A minibinder for a bacterial KR domain protein

A phenylalanine on a target loop, its ring set against a helix of the binder, was the most distinctive residue of this site. The target was a bacterial KR domain protein, and the binder a 91-residue minibinder. All structures and effects described here are predictions from a structural model, plausible but untested by experiment.

Target sequence: MRFEGKVVAITGGGSGIGKETAARFIAEGAKVAINGRNLAKLEVAAKEIDPSGKNVVVSAGDIARPETGAVLVNTAISSFGKLDVLVNNAGVFNPKPFLELTEADYDWYLDTILKGKFFTAQAAAKAMMDCPTSTPMRPNCIN

Starting binder sequence: GRRAMIIFKLPFDDDDDDNEFSFLFFLLFPIFLALEDLLFNILGGVDPDLAEEAERIQKANLRRARRKGLITDDQYDELSNRVDIQARRYR

Computed backbone of the complex, before any changes:
């Protein structure tokens, strides 16, 4: 299995492409933490991805809030001991013609898509740097 | 040892409806690809199997964006070439 022993965090993993990505990682031996705004929907998705209930955990939250990414990363680490991959998928990107974009559209897309993904990636990178080579040689690294 | 990876994927509705050109997708995709590259350097490399999967995810993201009209064929070719260059650096 290509991803045996890997721990993956996925934003927006409760539906669509994020859920399919989670399922693919599980099918190839990974353990996965999924984020989504709707806890009930996220729990349904987790059971569908992994009926055993042992290889998927959920972390409800709105990725547009800066702290949500850190909570997801910490959930992966507390549940599975490390973080190897972040798939920064969450958000809604509904296209609009350029001439119809408003300032509110601009602010919402940048605050939700760019800001949310940036700080989620920052939290993940910080956690990954505590084990920068993914080796068990450092005392504080948990595999 | 194996290394960590951060993959940025621009989400969009997966409906079959044609969409109009999205300036924000064309603008944001290369920014996120550059951030992936920066984080690859900071994190000290990448697992080859993860690098292959990241390339597949990004190519699928671009193919779907082109199919939905969010980017033109020429823009697809440009962005796909950037993904190819990045994938060679990871392997």
């Amino acid at each position: 299995m290509r991803f045996e022993g890997k721990v993956v965090a996925i934003t927006g993993g409760g539906s669509g492409i994020g859920k399919e990505t989670a399922a693919r990682f599980i099918a190839e031996g990974a353990k996965v933490a999924i984020n989504g705004r709707n806890l009930a929907k996220l729990e349904v998705a987790a059971k569908e991805i992994d009926p055993s209930g042992k290889n998927v955990v959920v972390s409800a939250g709105d990725i547009a809030r800066p702290e949500t990414g850190a909570v997801l990363v910490n959930t992966a680490i507390s549940s599975f001991g490390k973080l190897d991959v972040l798939v920064n998928n969450a958000g809604v990107f509904n296209p609009k013609p350029f001439l119809e974009l408003t300032e509110a559209d601009y602010d919402w897309y940048l605050d939700t898509i760019l800001k949310g993904k940036f700080f989620t990636a920052q939290a993940a990178a910080k956690a990954m740097m505590d084990c920068p080579t993914s080796t068990p040689m450092r005392p504080n690294c948990i595999n | 040892g194996r290394r960590a990876m951060i993959i940025f994927k621009l989400p969009f509705d997966d409906d079959d409806d044609d969409n109009e050109f999205s300036f924000l997708f064309f603008l944001l995709f290369p920014i996120f690809l550059a951030l992936e590259d920066l984080l690859f350097n900071i994190l000290g490399g990448v697992d080859p199997d993860l690098a292959e999967e990241a390339e597949r995810i990004q190519k699928a993201n671009l193919r779907r964006a082109r199919r939905k009209g969010l980017i033109t064929d020429d823009q697809y070719d440009e962005l796909s070439n950037r993904v190819d260059i990045q994938a060679r650096r990871y392997r």

That phenylalanine, target Phe93, met Leu24 and Phe25 of the binder's first helix. The binder's strand, Met5 to Lys9, paired through backbone hydrogen bonds with the target strand carrying Leu86 and Asn88, while its second helix lay against target Phe3, Ile17 and Arg24. Each round made substitutions in the parent, the best binder up to that point.

Round 1 combined Glu20→Asp with Glu52→Lys, and predicted affinity was essentially unchanged. The shorter aspartate in the binder's loop no longer rested on target Pro97, and the lysine in the second helix lost a glancing contact with target Arg2. Neither contact appeared to contribute much, and the parent was kept.

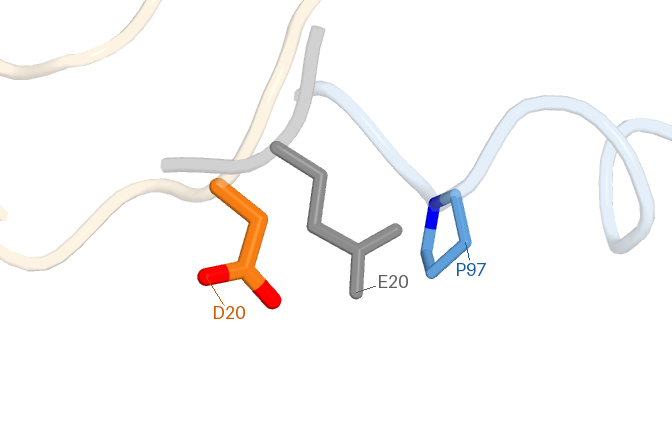
Glu20→Asp beside target Pro97, with the old side chain in gray, the new one in orange and the target in blue. Only one of the repeated predictions is pictured each time, with dashes for its possible hydrogen bonds; the discussion ignores those that don't recur across predictions.

In round 2, Ser22→Asn was predicted to be tolerated. The loop serine had only grazed target Phe93 and Pro95, whereas asparagine lay against both and hydrogen bonded to the backbone of target Asn94. Binder Leu24 lost its contact with Phe93, which may have offset the gain. The substitution was not retained.

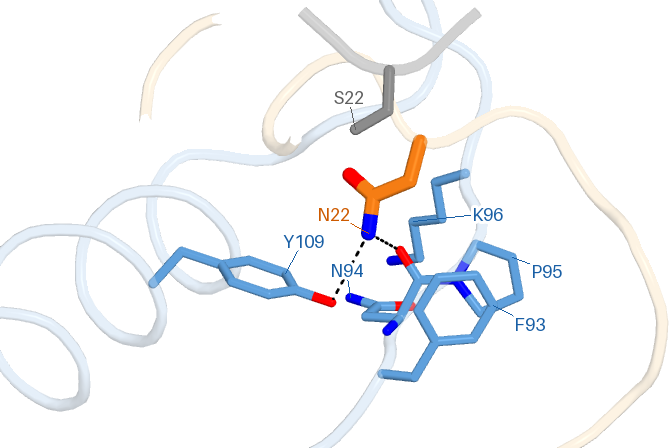
Ser22→Asn with target Phe93, Asn94 and Pro95.

Round 3 paired Pro11→Arg with Phe32→Ile and left predicted binding about the same. At loop position 11, a contact with target Gly91 gave way to hydrogen bonds with target Ser15 and the Phe93 backbone. In the first helix, Phe32 had covered target Ile113, Leu114 and Lys117, but the smaller isoleucine scarcely reached the latter two. A gain and a loss may have cancelled, and the parent stood.

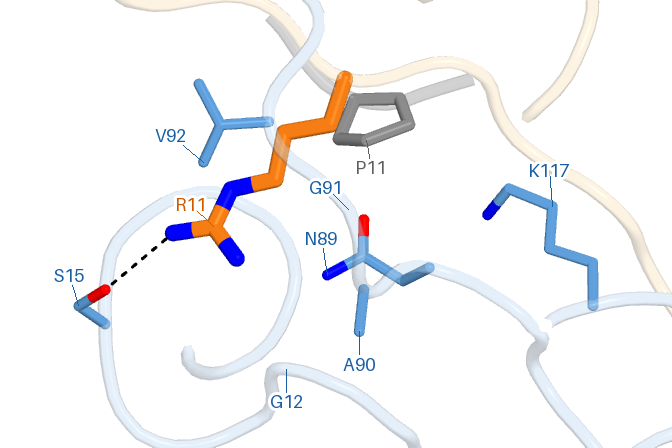
Pro11→Arg with target Ser15, Asn89 and Gly91.

Phe8→Gln, in round 4, was predicted to be neutral. The aromatic ring on the binder's strand had touched target Asn88, Lys117 and Ala121. Glutamine reached only Asn88, but its amide formed a hydrogen bond there, perhaps compensating for the lost nonpolar surface. Phenylalanine stayed in the parent.

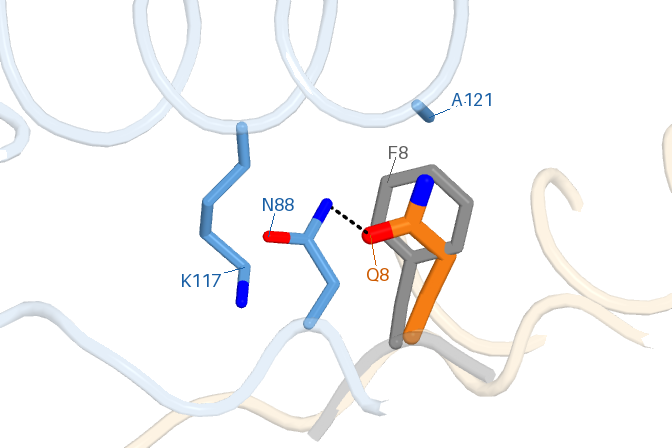
Phe8→Gln with target Asn88, Lys117 and Ala121.

Round 5 introduced Lys9→Leu, and the variant was predicted to bind more tightly. Lysine at this strand position had lain against target Ile17 and Asn89, with backbone hydrogen bonds to target Asn88 and Lys117. Leucine preserved all of these and added target Val87, while binder Ile57 gained contact with target Thr21. A branched hydrocarbon probably suited the surface formed by Ile17 and Val87 better than a charged side chain, which is costly to withdraw from water. This variant became the parent.

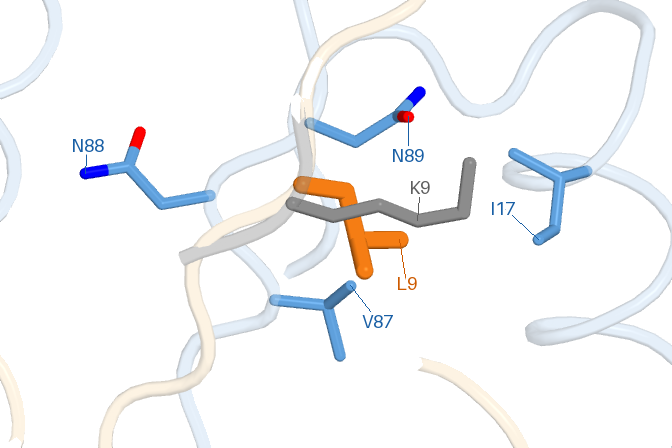
Lys9→Leu with target Ile17, Val87, Asn88 and Asn89.

In round 6, Leu39→Glu and Ile57→Met together were predicted to impair binding. Methionine in the second helix extended beyond target Thr21 to Phe25 and Val87, although binder Leu9 lost target Ile17. In the first helix, Leu39 had lightly touched target Ala121 and Ala125, and glutamate brushed only Ala121. A charge beside those alanines may have been unfavorable, or methionine may have crowded its neighbors. The two effects could not be separated, and both substitutions were discarded.

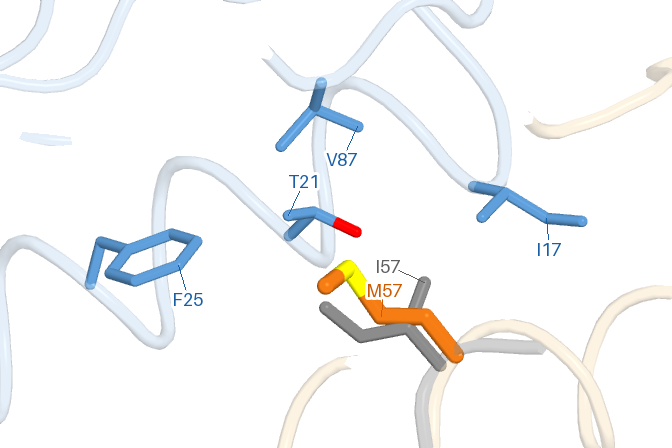
Ile57→Met with target Ile17, Thr21, Phe25 and Val87.

Ala4→Thr and Leu24→Gln, in round 7, made little difference to predicted affinity. Threonine, just before the strand, kept alanine's contacts with target Asp84 and Met128. Glutamine in the first helix stayed against target Phe93 and Tyr109, exchanging a contact with target Leu101 for a hydrogen bond to the tyrosine. That polar partner may explain why an amide was accommodated. Neither substitution was carried forward.

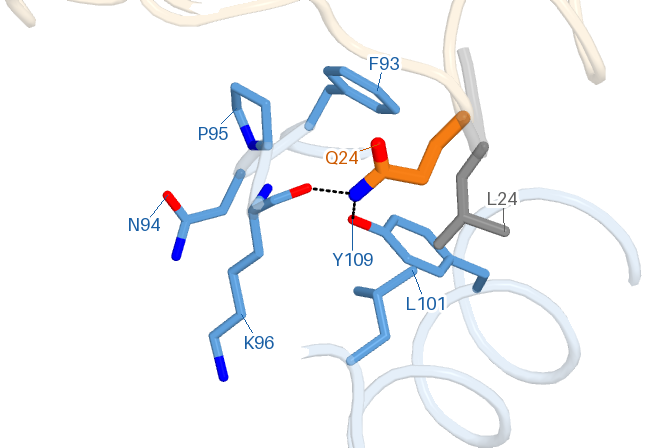
Leu24→Gln with target Phe93, Leu101 and Tyr109.

Round 8 brought Arg2→Gln and Ala60→Gly, which were predicted to be tolerated. Near the binder's N terminus, arginine had leaned on target Met129, while glutamine only skimmed target Leu83, Asp84 and Met128. Glycine removed the second helix's faint contact from position 60 to target Ile17. Both positions seemed peripheral, and the parent was unchanged.

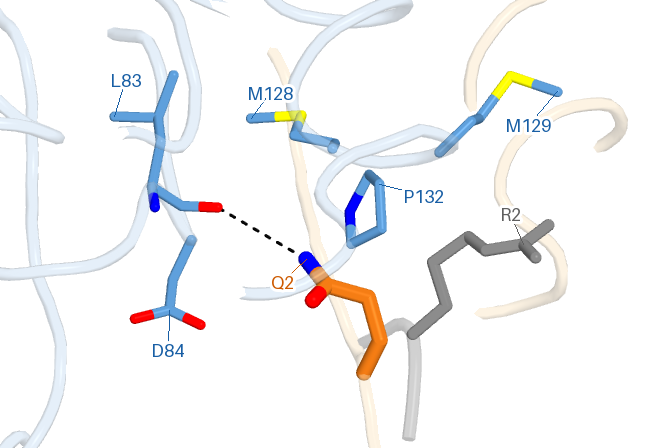
Arg2→Gln with target Leu83, Asp84, Met128 and Met129.

Round 9 repeated Ser22→Asn, now in the Leu9 parent, and predicted affinity again held level. Serine had contacted target Phe93 and Pro95, whereas asparagine hydrogen bonded to target Tyr109 and the Asn94 backbone. Binder Leu24 once more lost Phe93, and binder Leu9 lost its bond to target Lys117. The new hydrogen bonds apparently came at a price, and serine remained.

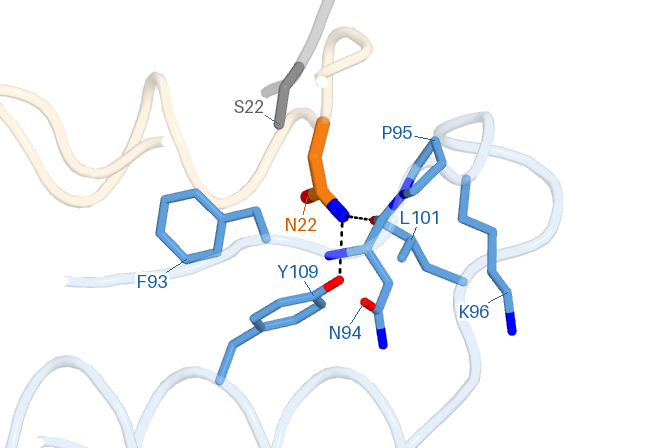
Ser22→Asn with target Phe93, Asn94, Pro95 and Tyr109.

In round 10, Ile7→Leu with Arg64→Ile was predicted to bind about as well as the parent. Leucine maintained the strand's backbone bonds to target Leu86 and Asn88 and its contact with target Val87. Isoleucine in the second helix still met target Ile17 but could not replace arginine's salt bridge to target Glu20, suggesting that the bridge was dispensable. The pair was not adopted.

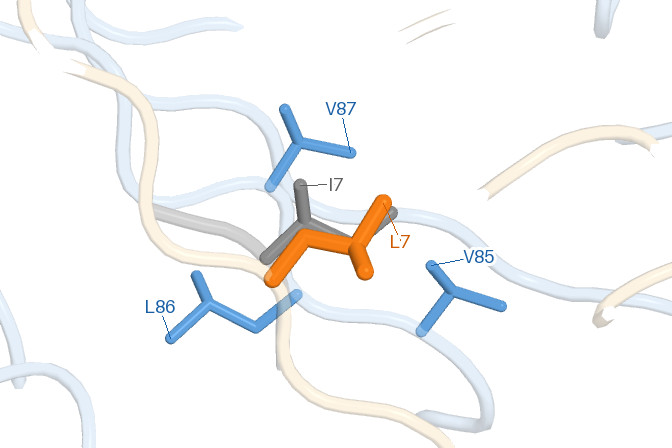
Ile7→Leu with target Val85, Leu86 and Val87.

Round 11 combined Ile7→Tyr with Leu10→Glu, and predicted affinity was lower. The strands stayed paired, but tyrosine lay against target Val85 instead of Val87. In the following loop, glutamate exchanged leucine's marginal contact with target Lys117 for an equally marginal one with target Phe93, which binder Leu24 no longer reached. The bulky ring may have fitted poorly where isoleucine and leucine had served, although the new charge could also have been responsible. The variant was dropped.

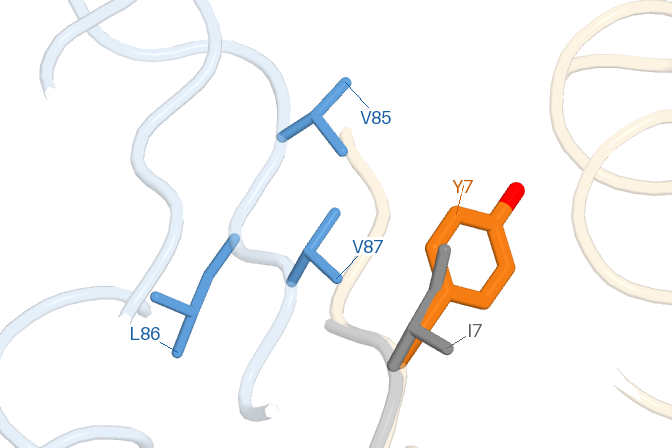
Ile7→Tyr with target Val85, Leu86 and Val87.

Ala4→Phe and Phe21→Gly, in round 12, were predicted to be neutral. The large ring at position 4 found the same partners as alanine, target Asp84 and Met128, so extra bulk seemed to offer little. Glycine in the binder's loop gave up only a slight touch on target Lys96. The parent was retained.

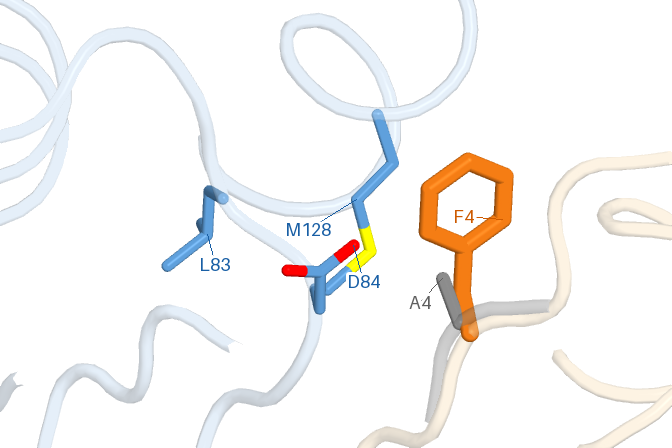
Ala4→Phe with target Leu83, Asp84 and Met128.

Round 13 made Phe8→Met and Ile57→Val, with no appreciable change in predicted binding. Methionine kept target Asn88 but lost Lys117 and Ala121, and the shorter valine loosened the contact with target Thr21. Binder Leu9 also lost target Ile17, so that loss alone was unlikely to explain round 6. Neither substitution was kept.

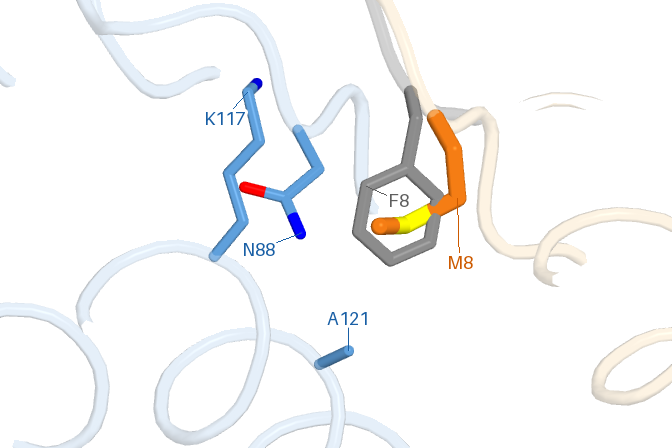
Phe8→Met with target Asn88, Lys117 and Ala121.

In round 14, Phe25→Met was predicted to be tolerated. Both side chains reached from the first helix to target Phe93, which suggested that a flexible nonpolar group could stand in for an aromatic ring here. Small contact changes elsewhere brought no net benefit, and the parent stayed.

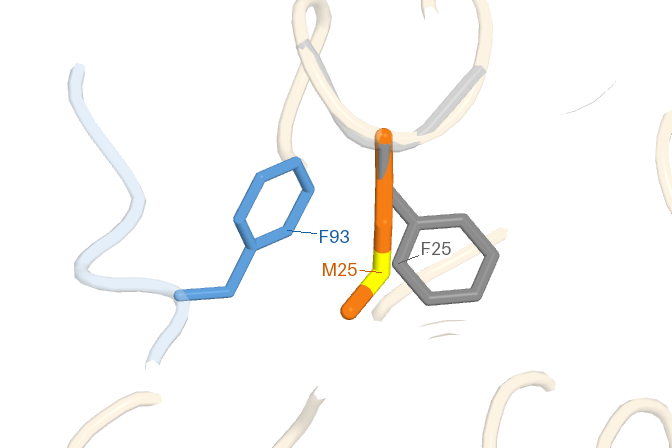
Phe25→Met with target Phe93.

Round 15 paired Arg2→Leu with Asp47→Glu, and predicted affinity was similar to the parent's. Leucine kept target Met129, added target Pro132 and made a backbone hydrogen bond to target Thr133. Glutamate at loop position 47 preserved the salt bridge to target Lys6. The added contacts at the binder's end seemed to count for little, and the pair was set aside.

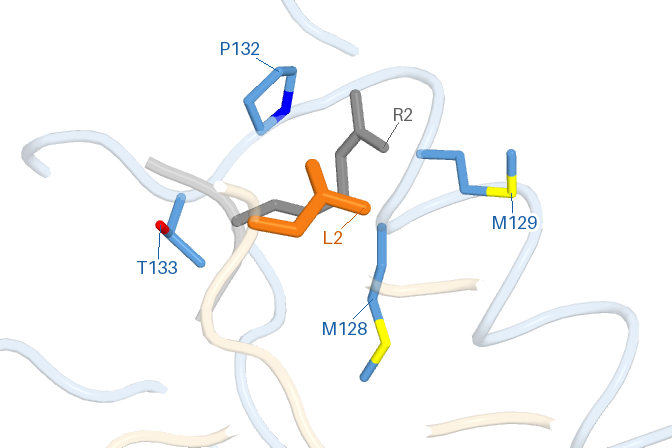
Arg2→Leu with target Met129, Pro132 and Thr133.

Leu24→Met and Val46→Ala, in round 16, were predicted to be advantageous. Methionine occupied the same site as leucine, among target Phe93, Leu101 and Tyr109, and loop position 46 had no persistent target contact before or after. The contacts therefore did not explain the gain. An unbranched, flexible side chain may have fitted better between the aromatic rings, but neither substitution was tested alone. Both entered the parent.

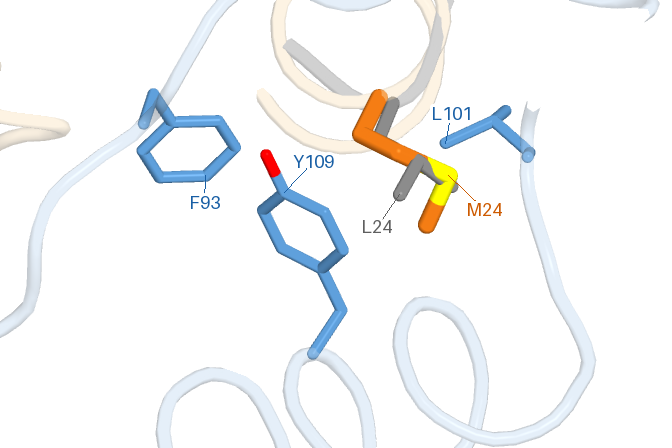
Leu24→Met with target Phe93, Leu101 and Tyr109.

Round 17 introduced Asn19→Tyr and left predicted binding much as it was. The loop asparagine had no lasting partner on the target, while tyrosine settled on target Pro95, a common pairing of rings. Binder Phe12 meanwhile lost target Phe93, possibly balancing the gain. Tyrosine was not carried forward.

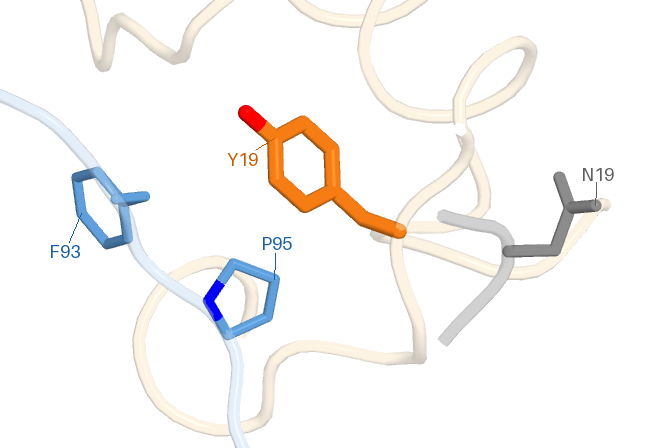
Asn19→Tyr with target Phe93 and Pro95.

In round 18, Ala51→Ile and Glu52→Asp were predicted to improve binding. Both lay in the second helix. Position 51 made no sustained target contact with either side chain, and aspartate reduced a salt bridge with target Arg2 to a passing touch, so the contacts offered no explanation. Isoleucine might have improved packing within the binder, though its effect was not isolated. This variant became the parent.

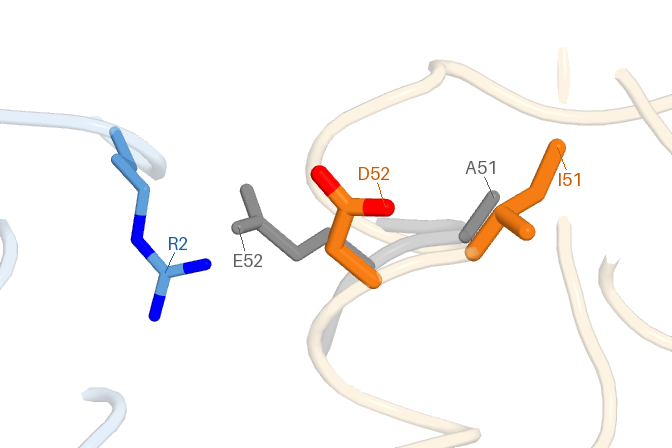
Glu52→Asp and Ala51→Ile with target Arg2.

Round 19 combined Ala4→His with Phe8→Thr, and the variant was predicted to bind more weakly. Histidine retained target Asp84 and Met128, threonine kept only target Asn88, and binder Phe23 lost target Leu101. Glutamine and methionine at position 8 had also given up target Lys117 and Ala121 without a predicted penalty, so those losses were an insufficient explanation. Threonine's short, branched shape may have filled the space less well, or histidine may have been unfavorable. Both were discarded.

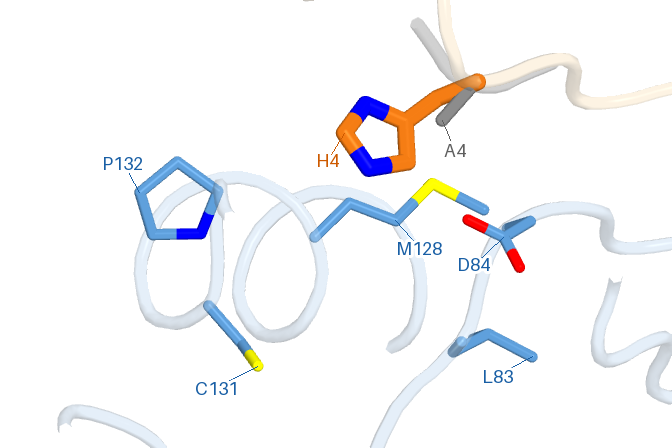
Ala4→His with target Asp84, Met128 and Pro132.

The best design was thus the parent from round 18, carrying Lys9→Leu, Leu24→Met, Val46→Ala, Ala51→Ile and Glu52→Asp. It was predicted to bind far more tightly than the starting binder, and its interface was modelled with confidence.

Final binder sequence: GRRAMIIFLLPFDDDDDDNEFSFMFFLLFPIFLALEDLLFNILGGADPDLIDEAERIQKANLRRARRKGLITDDQYDELSNRVDIQARRYR

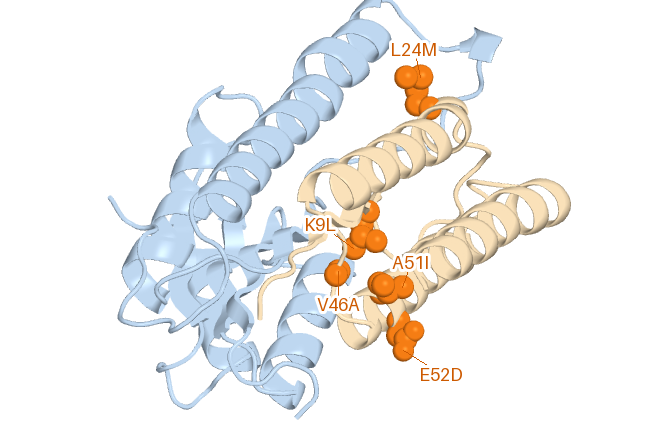
The final complex, with the target in pale blue, the binder in pale orange and side chains that differ from the start as orange spheres.

For this target, the predictions favored a binder strand paired with the backbone from target Asp84 to Asn88 and furnished with nonpolar side chains. Binder Ile6 faced target Leu86 and the helix bearing Ala121 and Met128, while isoleucine or leucine at position 7 met target Val87. Leucine in place of lysine at position 9 was the only substitution predicted to help on its own. Position 8 accepted phenylalanine, methionine or glutamine.

Around target Phe93, Phe98, Leu101 and Tyr109, the predictions favored a hydrophobic cover, supplied by binder Pro11, Phe23, Met24, Phe25 and Leu28. Binder Phe32, Ile42, Leu43 and Leu50 extended the nonpolar interface, and binder Asp47 and Glu53 offered acidic partners to the target's Lys6, Arg2 and Arg24. Extra loop contacts generally brought no predicted gain, whereas both advantageous pairs included a position outside the interface.

The substitutions to avoid were known only as pairs: glutamate at binder position 39 with methionine at 57, tyrosine at 7 with glutamate at 10, and histidine at 4 with threonine at 8. Taken together, the predictions favored well-fitted aliphatic side chains around target Val87, with new charges kept away from the nonpolar surfaces flanking the paired strands.